Researcher: How can an antibody grip a surface where greasy side chains lie beside acidic ones, covering the first without stranding the second away from water? The target is acylphosphatase from Blautia, and the binder is an Fv with a heavy chain (HC) and a light chain (LC).

Target: MLWKKLRERSWRGFQEINADGYGENDMGTKIRRGFSFWGRVQGVGFRYKMYYLAQKYNATGWVQNECNGSVTAQVQGEEVSIDMILQALFHDRYISIEQMDVKELPLVEDERKFSMRN

Starting Fv: VH: QVQLVQSGAEVKKPGASVKVSCKASGYSIRYSAINWVRQATGQGLEWMGGMVPVLGITGYAQKFQGRVTMTTNTAISTAYMELSSLRSEDTAVYYCVRFPLVTSSGGGGDYHVPWGQGTLVTVSS VL: QSVLTQPPSASGTPGQRVTISCSGSSSNIGSYDVSWYQQLPGTAPKLLIYSDNNRPSGVPDRFSGSKSGTSASLAIGGLQSEDEADYYCAATQNPIIQELVFGGGTRLTVL

In silico complex, binder last:
Amino acid sequence: MLWKKLRERSWRGFQEINADGYGENDMGTKIRRGFSFWGRVQGVGFRYKMYYLAQKYNATGWVQNECNGSVTAQVQGEEVSIDMILQALFHDRYISIEQMDVKELPLVEDERKFSMRN
Amino acid sequence: QVQLVQSGAEVKKPGASVKVSCKASGYSIRYSAINWVRQATGQGLEWMGGMVPVLGITGYAQKFQGRVTMTTNTAISTAYMELSSLRSEDTAVYYCVRFPLVTSSGGGGDYHVPWGQGTLVTVSS
Amino acid sequence: QSVLTQPPSASGTPGQRVTISCSGSSSNIGSYDVSWYQQLPGTAPKLLIYSDNNRPSGVPDRFSGSKSGTSASLAIGGLQSEDEADYYCAATQNPIIQELVFGGGTRLTVL
Repeated sequence: MLWKKLRERSWRGFQEINADGYGENDMGTKIRRGFSFWGRVQGVGFRYKMYYLAQKYNATGWVQNECNGSVTAQVQGEEVSIDMILQALFHDRYISIEQMDVKELPLVEDERKFSMRN
Repeated sequence: QVQLVQSGAEVKKPGASVKVSCKASGYSIRYSAINWVRQATGQGLEWMGGMVPVLGITGYAQKFQGRVTMTTNTAISTAYMELSSLRSEDTAVYYCVRFPLVTSSGGGGDYHVPWGQGTLVTVSS
Repeated sequence: QSVLTQPPSASGTPGQRVTISCSGSSSNIGSYDVSWYQQLPGTAPKLLIYSDNNRPSGVPDRFSGSKSGTSASLAIGGLQSEDEADYYCAATQNPIIQELVFGGGTRLTVL
């Protein structure tokens, strides 16, 4: 019901996220965020899509299926890049994120790739 | 200290529009769910809609579909609610309220839900 | 008519414990988190309880929330005169947007 309301609405009565919202002071600064995703998130290409988006937006980290049916990830990069990855996942045709937790994490130095785990 | 400060009271005629602003200080609104709730005099709280700027998603209560638009300017940490085709029953105090997107899964931030001070909108002939 | 049903009023004397009920259905309280809000006269609402039974920092521990089935309850122990306010329950039907369904509110009088 919850995600059906969001998906069926499909409306973009929302404000588009763009680079103007990030200012020059946000560019080049790396952050790291941890995510947990629940919903129709396993068996729908979630990890592959996140891996692809991480390459596209120069983010590092990892994504992993969990035994409880959730997907977890850690993503490091520019804030705008991380936000674009999230926006693309939420608007995917086959992925249905019903719940998400986000937390800020310390940077991991010398992380150079984004990995699909498990 | 995180605060939400709303624009001042407005008096409007039926058929007009109103746009209420809500400026956040002490945090970015990008990783928040910004909601609008109204309350007519002597009445209860009524959810109007909400948005999550980072996700590019917005949801409106059915009652307001077609009349309400919620937007943000994240560069200045400000959210807006515009209600058109005003009627006398739209006379109310309009609140913005911020929920963290994060429901801490391992600690970190405080669960802090500030409300704006409210904006009285009066619709009268 | 509110989707969530609260008694329109409640009362108690200082020091008493007062309970405010909130009745819903399997499609709201039975499936989603409940929150409680306090509204003092002439002020904006303030969060008292989130996720059924958690207090934000700064809320006294004499406020407690509980949920059973399709009903929720706010308990106020050690009632004080400053607790005189309107109290609203809400169910969070979309935890990402925070789509709230409010109860009709309960006016608490401290005698």

Modeller: The structures and binding outcomes here all come from computation, not measurement. Numbering is sequential along each chain, with no antibody scheme. At the start, HC Leu55 rests against target Leu86, Phe90 and Met100, while HC Tyr31 hydrogen-bonds to target Asp83.

Researcher: Trial 1 pairs HC V54K with HC G106Y. Val54 touches target Asp83, and Gly106 has no steady contact. Does a lysine suit that acid?

Modeller: The pair scores below the start. No reliable bound arrangement emerges, so there is no evidence of a salt bridge and no way to assign blame.

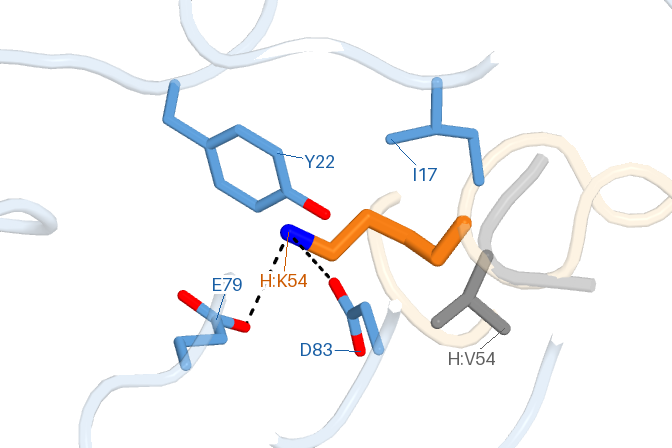
HC V54K near target Glu79 and Asp83, with the old side chain gray, the new one orange and target residues blue. Only one of the repeated predictions is pictured each time, with dashes for its possible hydrogen bonds; some don't hold up in repeat predictions, and the text doesn't count them.

Researcher: Trial 2 combines HC G106A, at that free position, with LC I96Y. Ile96 lies against target Trp3, Phe90 and Gln99.

Modeller: Computed binding goes down, and the new contacts are uncertain. A larger, more polar ring may fit poorly in the isoleucine's place, but the alanine could also matter.

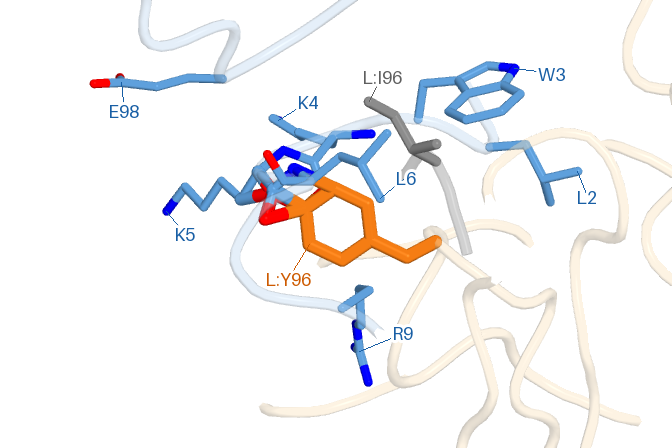
LC I96Y with target Trp3, Arg9 and Glu98.

Researcher: Trial 3 puts HC V54K, beside target Asp83, together with HC G59W. Gly59 only grazes target Trp11.

Modeller: This is computed to be unfavorable relative to the start, with no dependable placement of the antibody. Both mutations enlarge side chains in CDR-H2, the second heavy-chain binding loop, so crowding is one possibility.

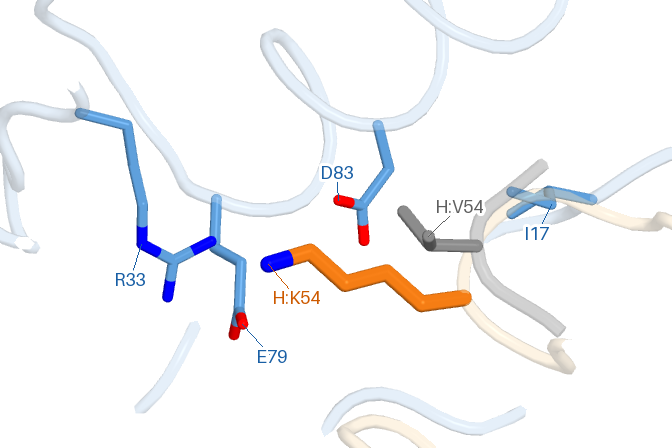
HC V54K among target Ile17, Arg33, Glu79 and Asp83.

Researcher: Trial 4 makes HC L55P and HC G56F. Leu55 covers target Leu86, Phe90 and Met100, while Gly56 brushes target residues including Phe14, Gln87 and His91.

Modeller: The pair is predicted to destabilize the complex, leaving its geometry unresolved. Proline shortens the side chain's reach and restricts the backbone, just as the flexible glycine next door is removed, which may distort the loop.

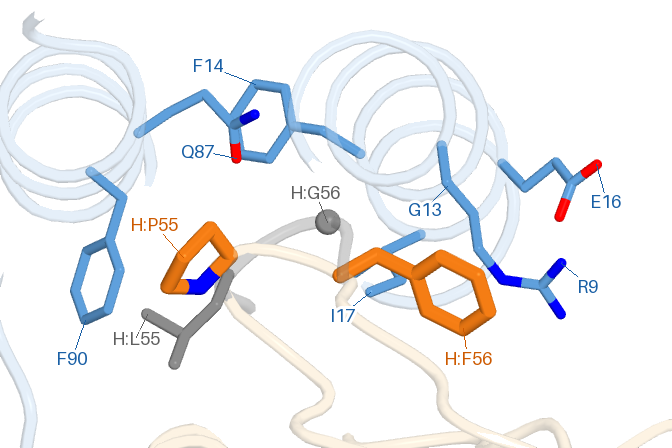
HC L55P and G56F near target Phe14, Gln87 and Phe90.

Researcher: What about HC R30G with HC G106K in trial 5? Arg30 hydrogen-bonds to the backbone of target Gly21 and leans on target Tyr22, while Gly106 has no regular partner.

Modeller: It scores below the start, which remains the running best. The binding mode is unclear. Glycine cannot replace arginine's side-chain contacts, a plausible cost, though the lysine's effect is not separated.

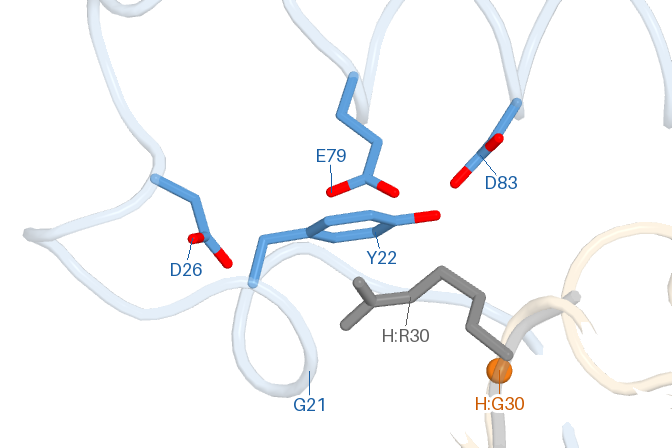
HC R30G laid onto the earlier design's pose, beside target Gly21, Tyr22 and Glu79.

Researcher: Trial 6 is LC P95K alone. Pro95 scarcely reaches target Glu98.

Modeller: Computed binding goes up, and this becomes the running best. LC Lys95 settles against target Gln99, the antibody shifts, and HC Ser105 gains a hydrogen bond to the backbone of target Glu104. No salt bridge to target Glu98 appears, so the benefit may come from longer reach or a freer loop.

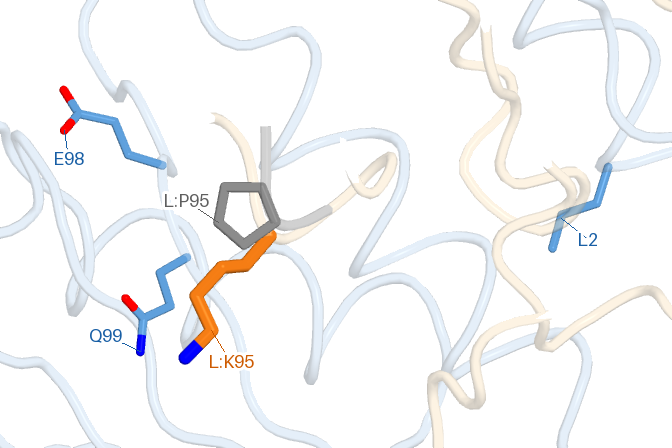
LC P95K with target Leu2, Glu98 and Gln99.

Researcher: Trial 7 is HC L101F, where the leucine touches target Met100. How does an aromatic ring fare?

Modeller: It scores far below the running best and yields no trustworthy bound structure. This loss belongs to one mutation. Since both residues are hydrophobic, the ring's size or rigid shape is the likely problem.

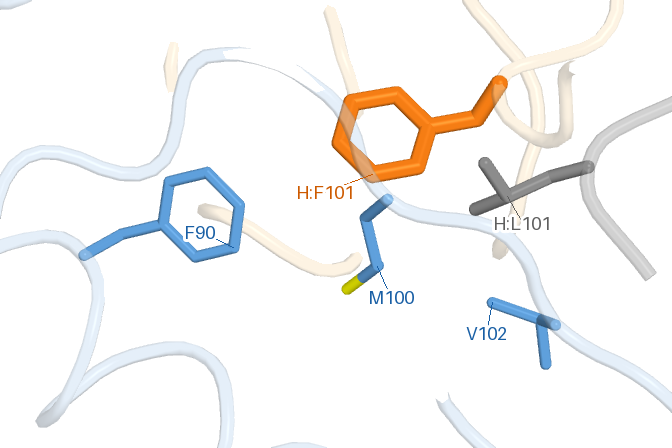
HC L101F near target Phe90, Met100 and Val102.

Researcher: Trial 8 is HC T103K. Thr103 pairs its backbone with those of target Val102 and Glu104, and its side chain also hydrogen-bonds to that valine's backbone.

Modeller: Computed binding is essentially unchanged, so the mutation is not kept. Lysine loses the side-chain bond but preserves the backbone pairing, which probably explains the tolerance.

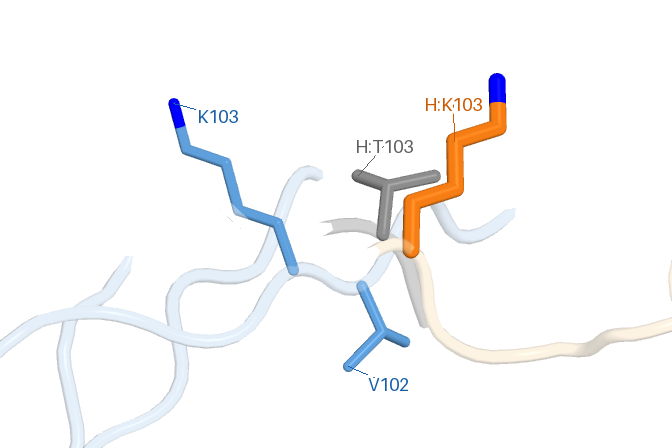
HC T103K beside target Val102 and Lys103.

Researcher: Trial 9 combines HC R30E, L101D and V102I. Arg30 now has a salt bridge to target Glu79, Leu101 touches target Met100, and HC Val102 meets target Val102 and Glu104.

Modeller: Computed binding goes down sharply, and no convincing pose remains. Glutamate could repel target Glu79, and aspartate would bring charge to a hydrophobic contact. Both are plausible, but neither is isolated.

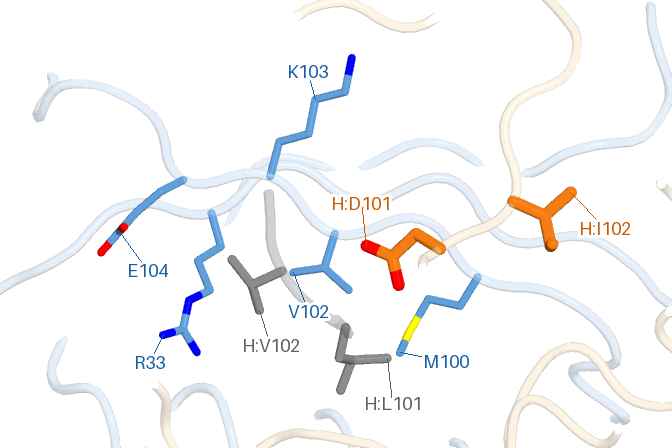
HC L101D and V102I laid onto the earlier design's pose, near target Met100, Val102 and Glu104.

Researcher: Trial 10 brings HC G56I, HC F99Y and LC Y32K. Gly56 now shares a backbone hydrogen bond with target Gln15, and the other two have no lasting target contact.

Modeller: The set is predicted to stabilize the complex, and all three are carried forward. HC Ile56 lies against target Gln87, and its backbone bonds to target His91, although the HC Ser105 bond disappears. The other new residues still make no steady contact. Added packing by isoleucine is the visible explanation, but indirect help from its companions remains possible.

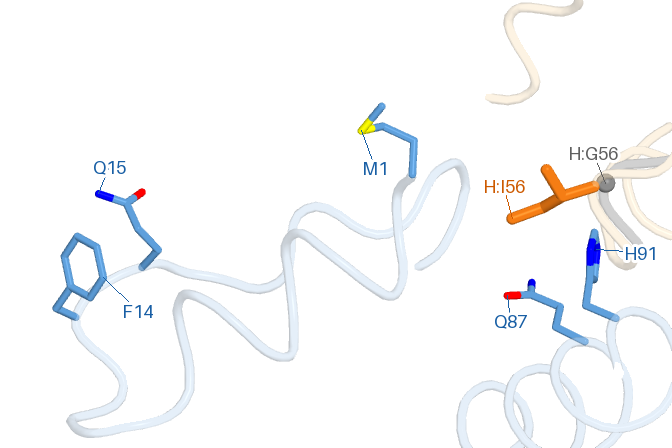
HC G56I with target Phe14, Gln15, Gln87 and His91.

Researcher: Trial 11 is HC V54I with HC L55R. Val54 touches target Asp83, and Leu55 touches target Leu86 and Phe90. Their backbones bond to target Gln87 and His91, respectively.

Modeller: This is computed to be strongly unfavorable, and the antibody cannot be placed with confidence. Burying arginine's charge against hydrophobic residues is probably costly, though extra bulk at HC position 54 may contribute.

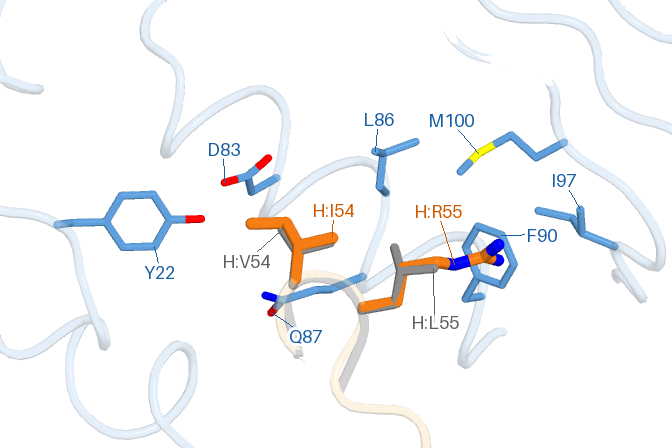
HC V54I and L55R laid onto the earlier design's pose, near target Asp83, Leu86 and Phe90.

Researcher: Trial 12 makes only HC L55I, at that same contact with target Leu86 and Phe90.

Modeller: It scores about level with the running best, so leucine stays. Isoleucine keeps the packing and the backbone bond to target His91, while HC Tyr31 loses a hydrogen bond to target Arg33. The patch seems to accept either branching pattern in a hydrocarbon of this size.

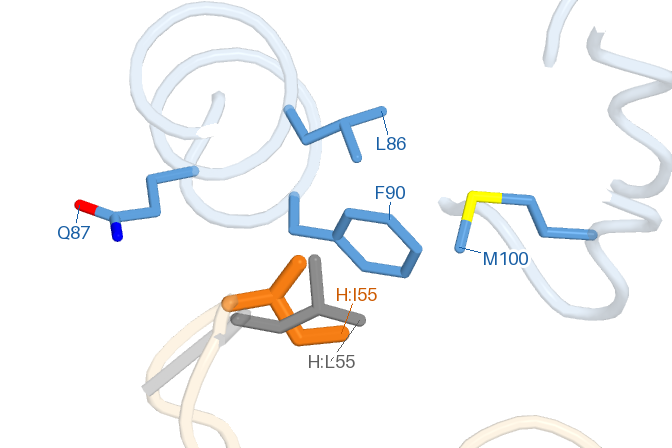
HC L55I with target Leu86, Gln87, Phe90 and Met100.

Researcher: Trial 13 combines HC R30W and HC L55H. Arg30 contacts target Gly21 and Tyr22 and pairs with target Glu79, while Leu55 still covers target Leu86 and Phe90.

Modeller: The pair is predicted to destabilize the complex greatly. Yet HC Trp30 spreads over target Ile17, Asp20, Gly21 and Tyr22, hydrogen-bonding to the Asp20 backbone and to Tyr22. HC His55 keeps leucine's packing partners but loses the bond to target His91. The salt bridge also goes, as do HC Tyr31's contacts with target Arg33. The new contacts apparently cannot repay those losses and a polar ring on a greasy patch.

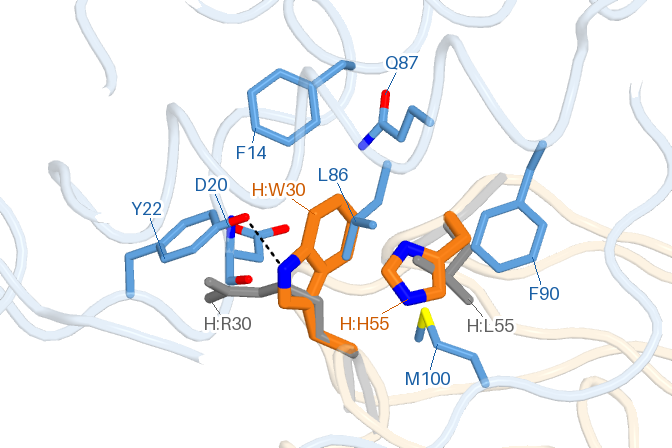
HC R30W and L55H near target Asp20, Tyr22, Leu86 and Phe90, with the old binder laid onto the new pose.

Researcher: Trial 14 introduces HC Y31K and HC V54K. Tyr31 touches and hydrogen-bonds to target Arg33, Glu79 and Asp83, and Val54 also adjoins that aspartate.

Modeller: It scores far below the running best, without a well-defined complex. The acids have target Arg33 as a neighbor, so this area may welcome positive charge less than it seems to. Every variant containing HC V54K scores lower, though it never appears alone.

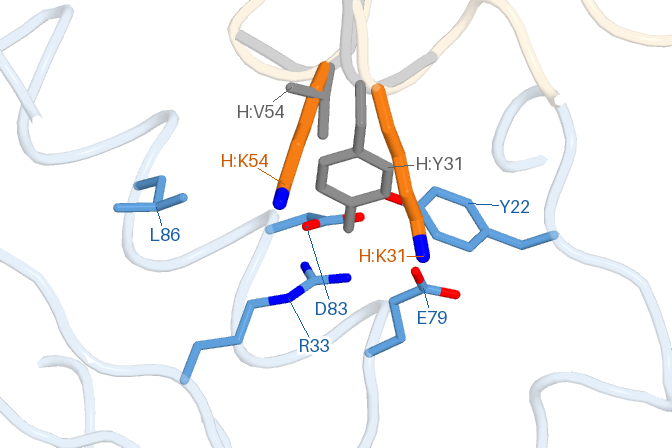
HC Y31K and V54K laid onto the earlier design's pose, near target Arg33, Glu79 and Asp83.

Researcher: Trial 15 joins HC V102I and HC T103K. Both old residues engage target Val102 and Glu104, the valine through packing and the threonine through hydrogen bonds.

Modeller: The pair is computed to be favorable and enters the running best. HC Ile102 packs against target Val102, and HC Lys103 keeps its backbone pairing with that residue. Both let go of target Glu104, whose backbone regains the bond from HC Ser105. Since T103K alone is neutral on an earlier design, isoleucine may be filling space better, but the two could act together.

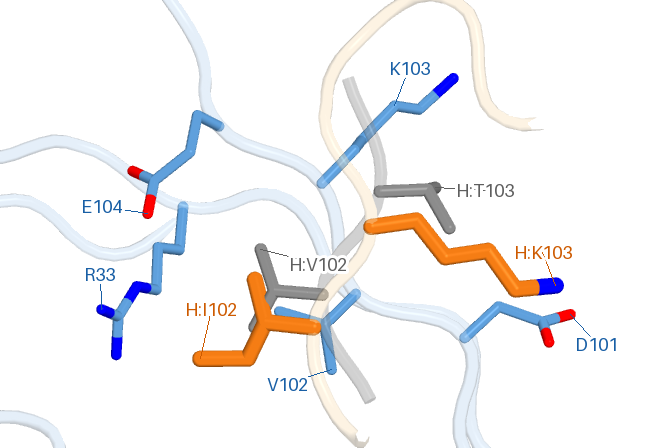
HC V102I and T103K with target Arg33, Val102 and Glu104.

Researcher: Trial 16 is HC Y31N with LC Q93V. Tyr31 lies against target Arg33, Glu79 and Asp83, bonding to both acids. Gln93 has no persistent target contact.

Modeller: Computed binding goes up, and both mutations are kept. HC Asn31 retains just a hydrogen bond to target Glu79, LC Val93 finds no steady partner, and HC Arg30 stops packing against target Gly21. The contacts do not explain the gain. A small neutral amide might sit more easily among these charges, or valine might influence its own loop.

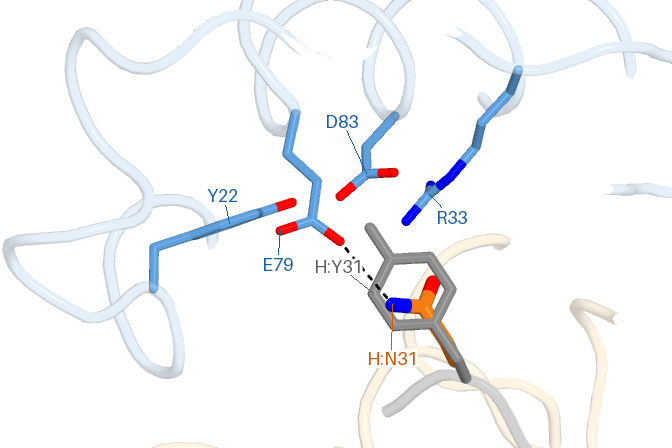
HC Y31N among target Tyr22, Arg33, Glu79 and Asp83.

Researcher: Which design comes out best overall?

Modeller: The one carrying HC Y31N, G56I, F99Y, V102I and T103K, with LC Y32K, Q93V and P95K. It scores far above the start, and its interface is predicted with confidence.

Final Fv: VH: QVQLVQSGAEVKKPGASVKVSCKASGYSIRNSAINWVRQATGQGLEWMGGMVPVLIITGYAQKFQGRVTMTTNTAISTAYMELSSLRSEDTAVYYCVRYPLIKSSGGGGDYHVPWGQGTLVTVSS VL: QSVLTQPPSASGTPGQRVTISCSGSSSNIGSKDVSWYQQLPGTAPKLLIYSDNNRPSGVPDRFSGSKSGTSASLAIGGLQSEDEADYYCAATVNKIIQELVFGGGTRLTVL

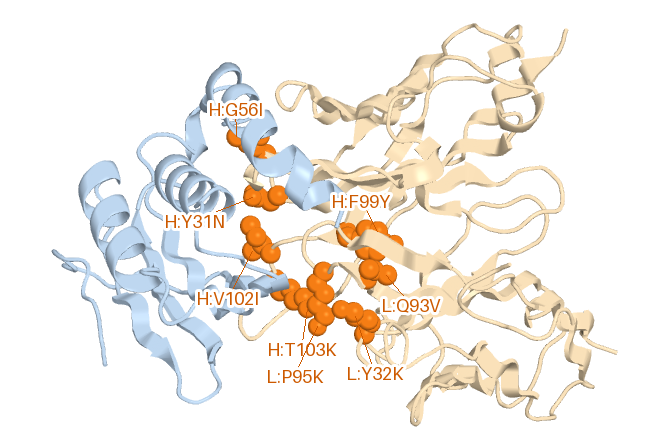
The whole final complex, with the target pale blue, the binder pale orange and side chains that differ from the start as orange spheres.

Researcher: What does this target want from a binder?

Modeller: The predictions favor a core of medium-sized aliphatic side chains: leucine or isoleucine at HC 55 against target Leu86 and Phe90, and leucine at HC 101 against target Met100. The best design extends this with HC Ile56 on target Phe14 and Gln87, HC Ile102 on target Arg33 and Val102, and both HC Ile57 and LC Ile96 on target Phe90. Backbone hydrogen bonds tie HC 54 to 56 to target Gln87 and His91, and HC 103, which accepts threonine or lysine, to target Val102.

Around that core, they favor LC Lys95 against target Gln99, with HC Arg30 at target Tyr22 and a neutral hydrogen-bonding residue at HC 31 facing target Glu79. They argue directly against phenylalanine at HC 101. Less certainly, because the mutations come in groups, they argue against charge or proline in the core, histidine at HC 55, replacing HC Arg30, and placing lysine at HC 31 or 54 merely because acids are nearby.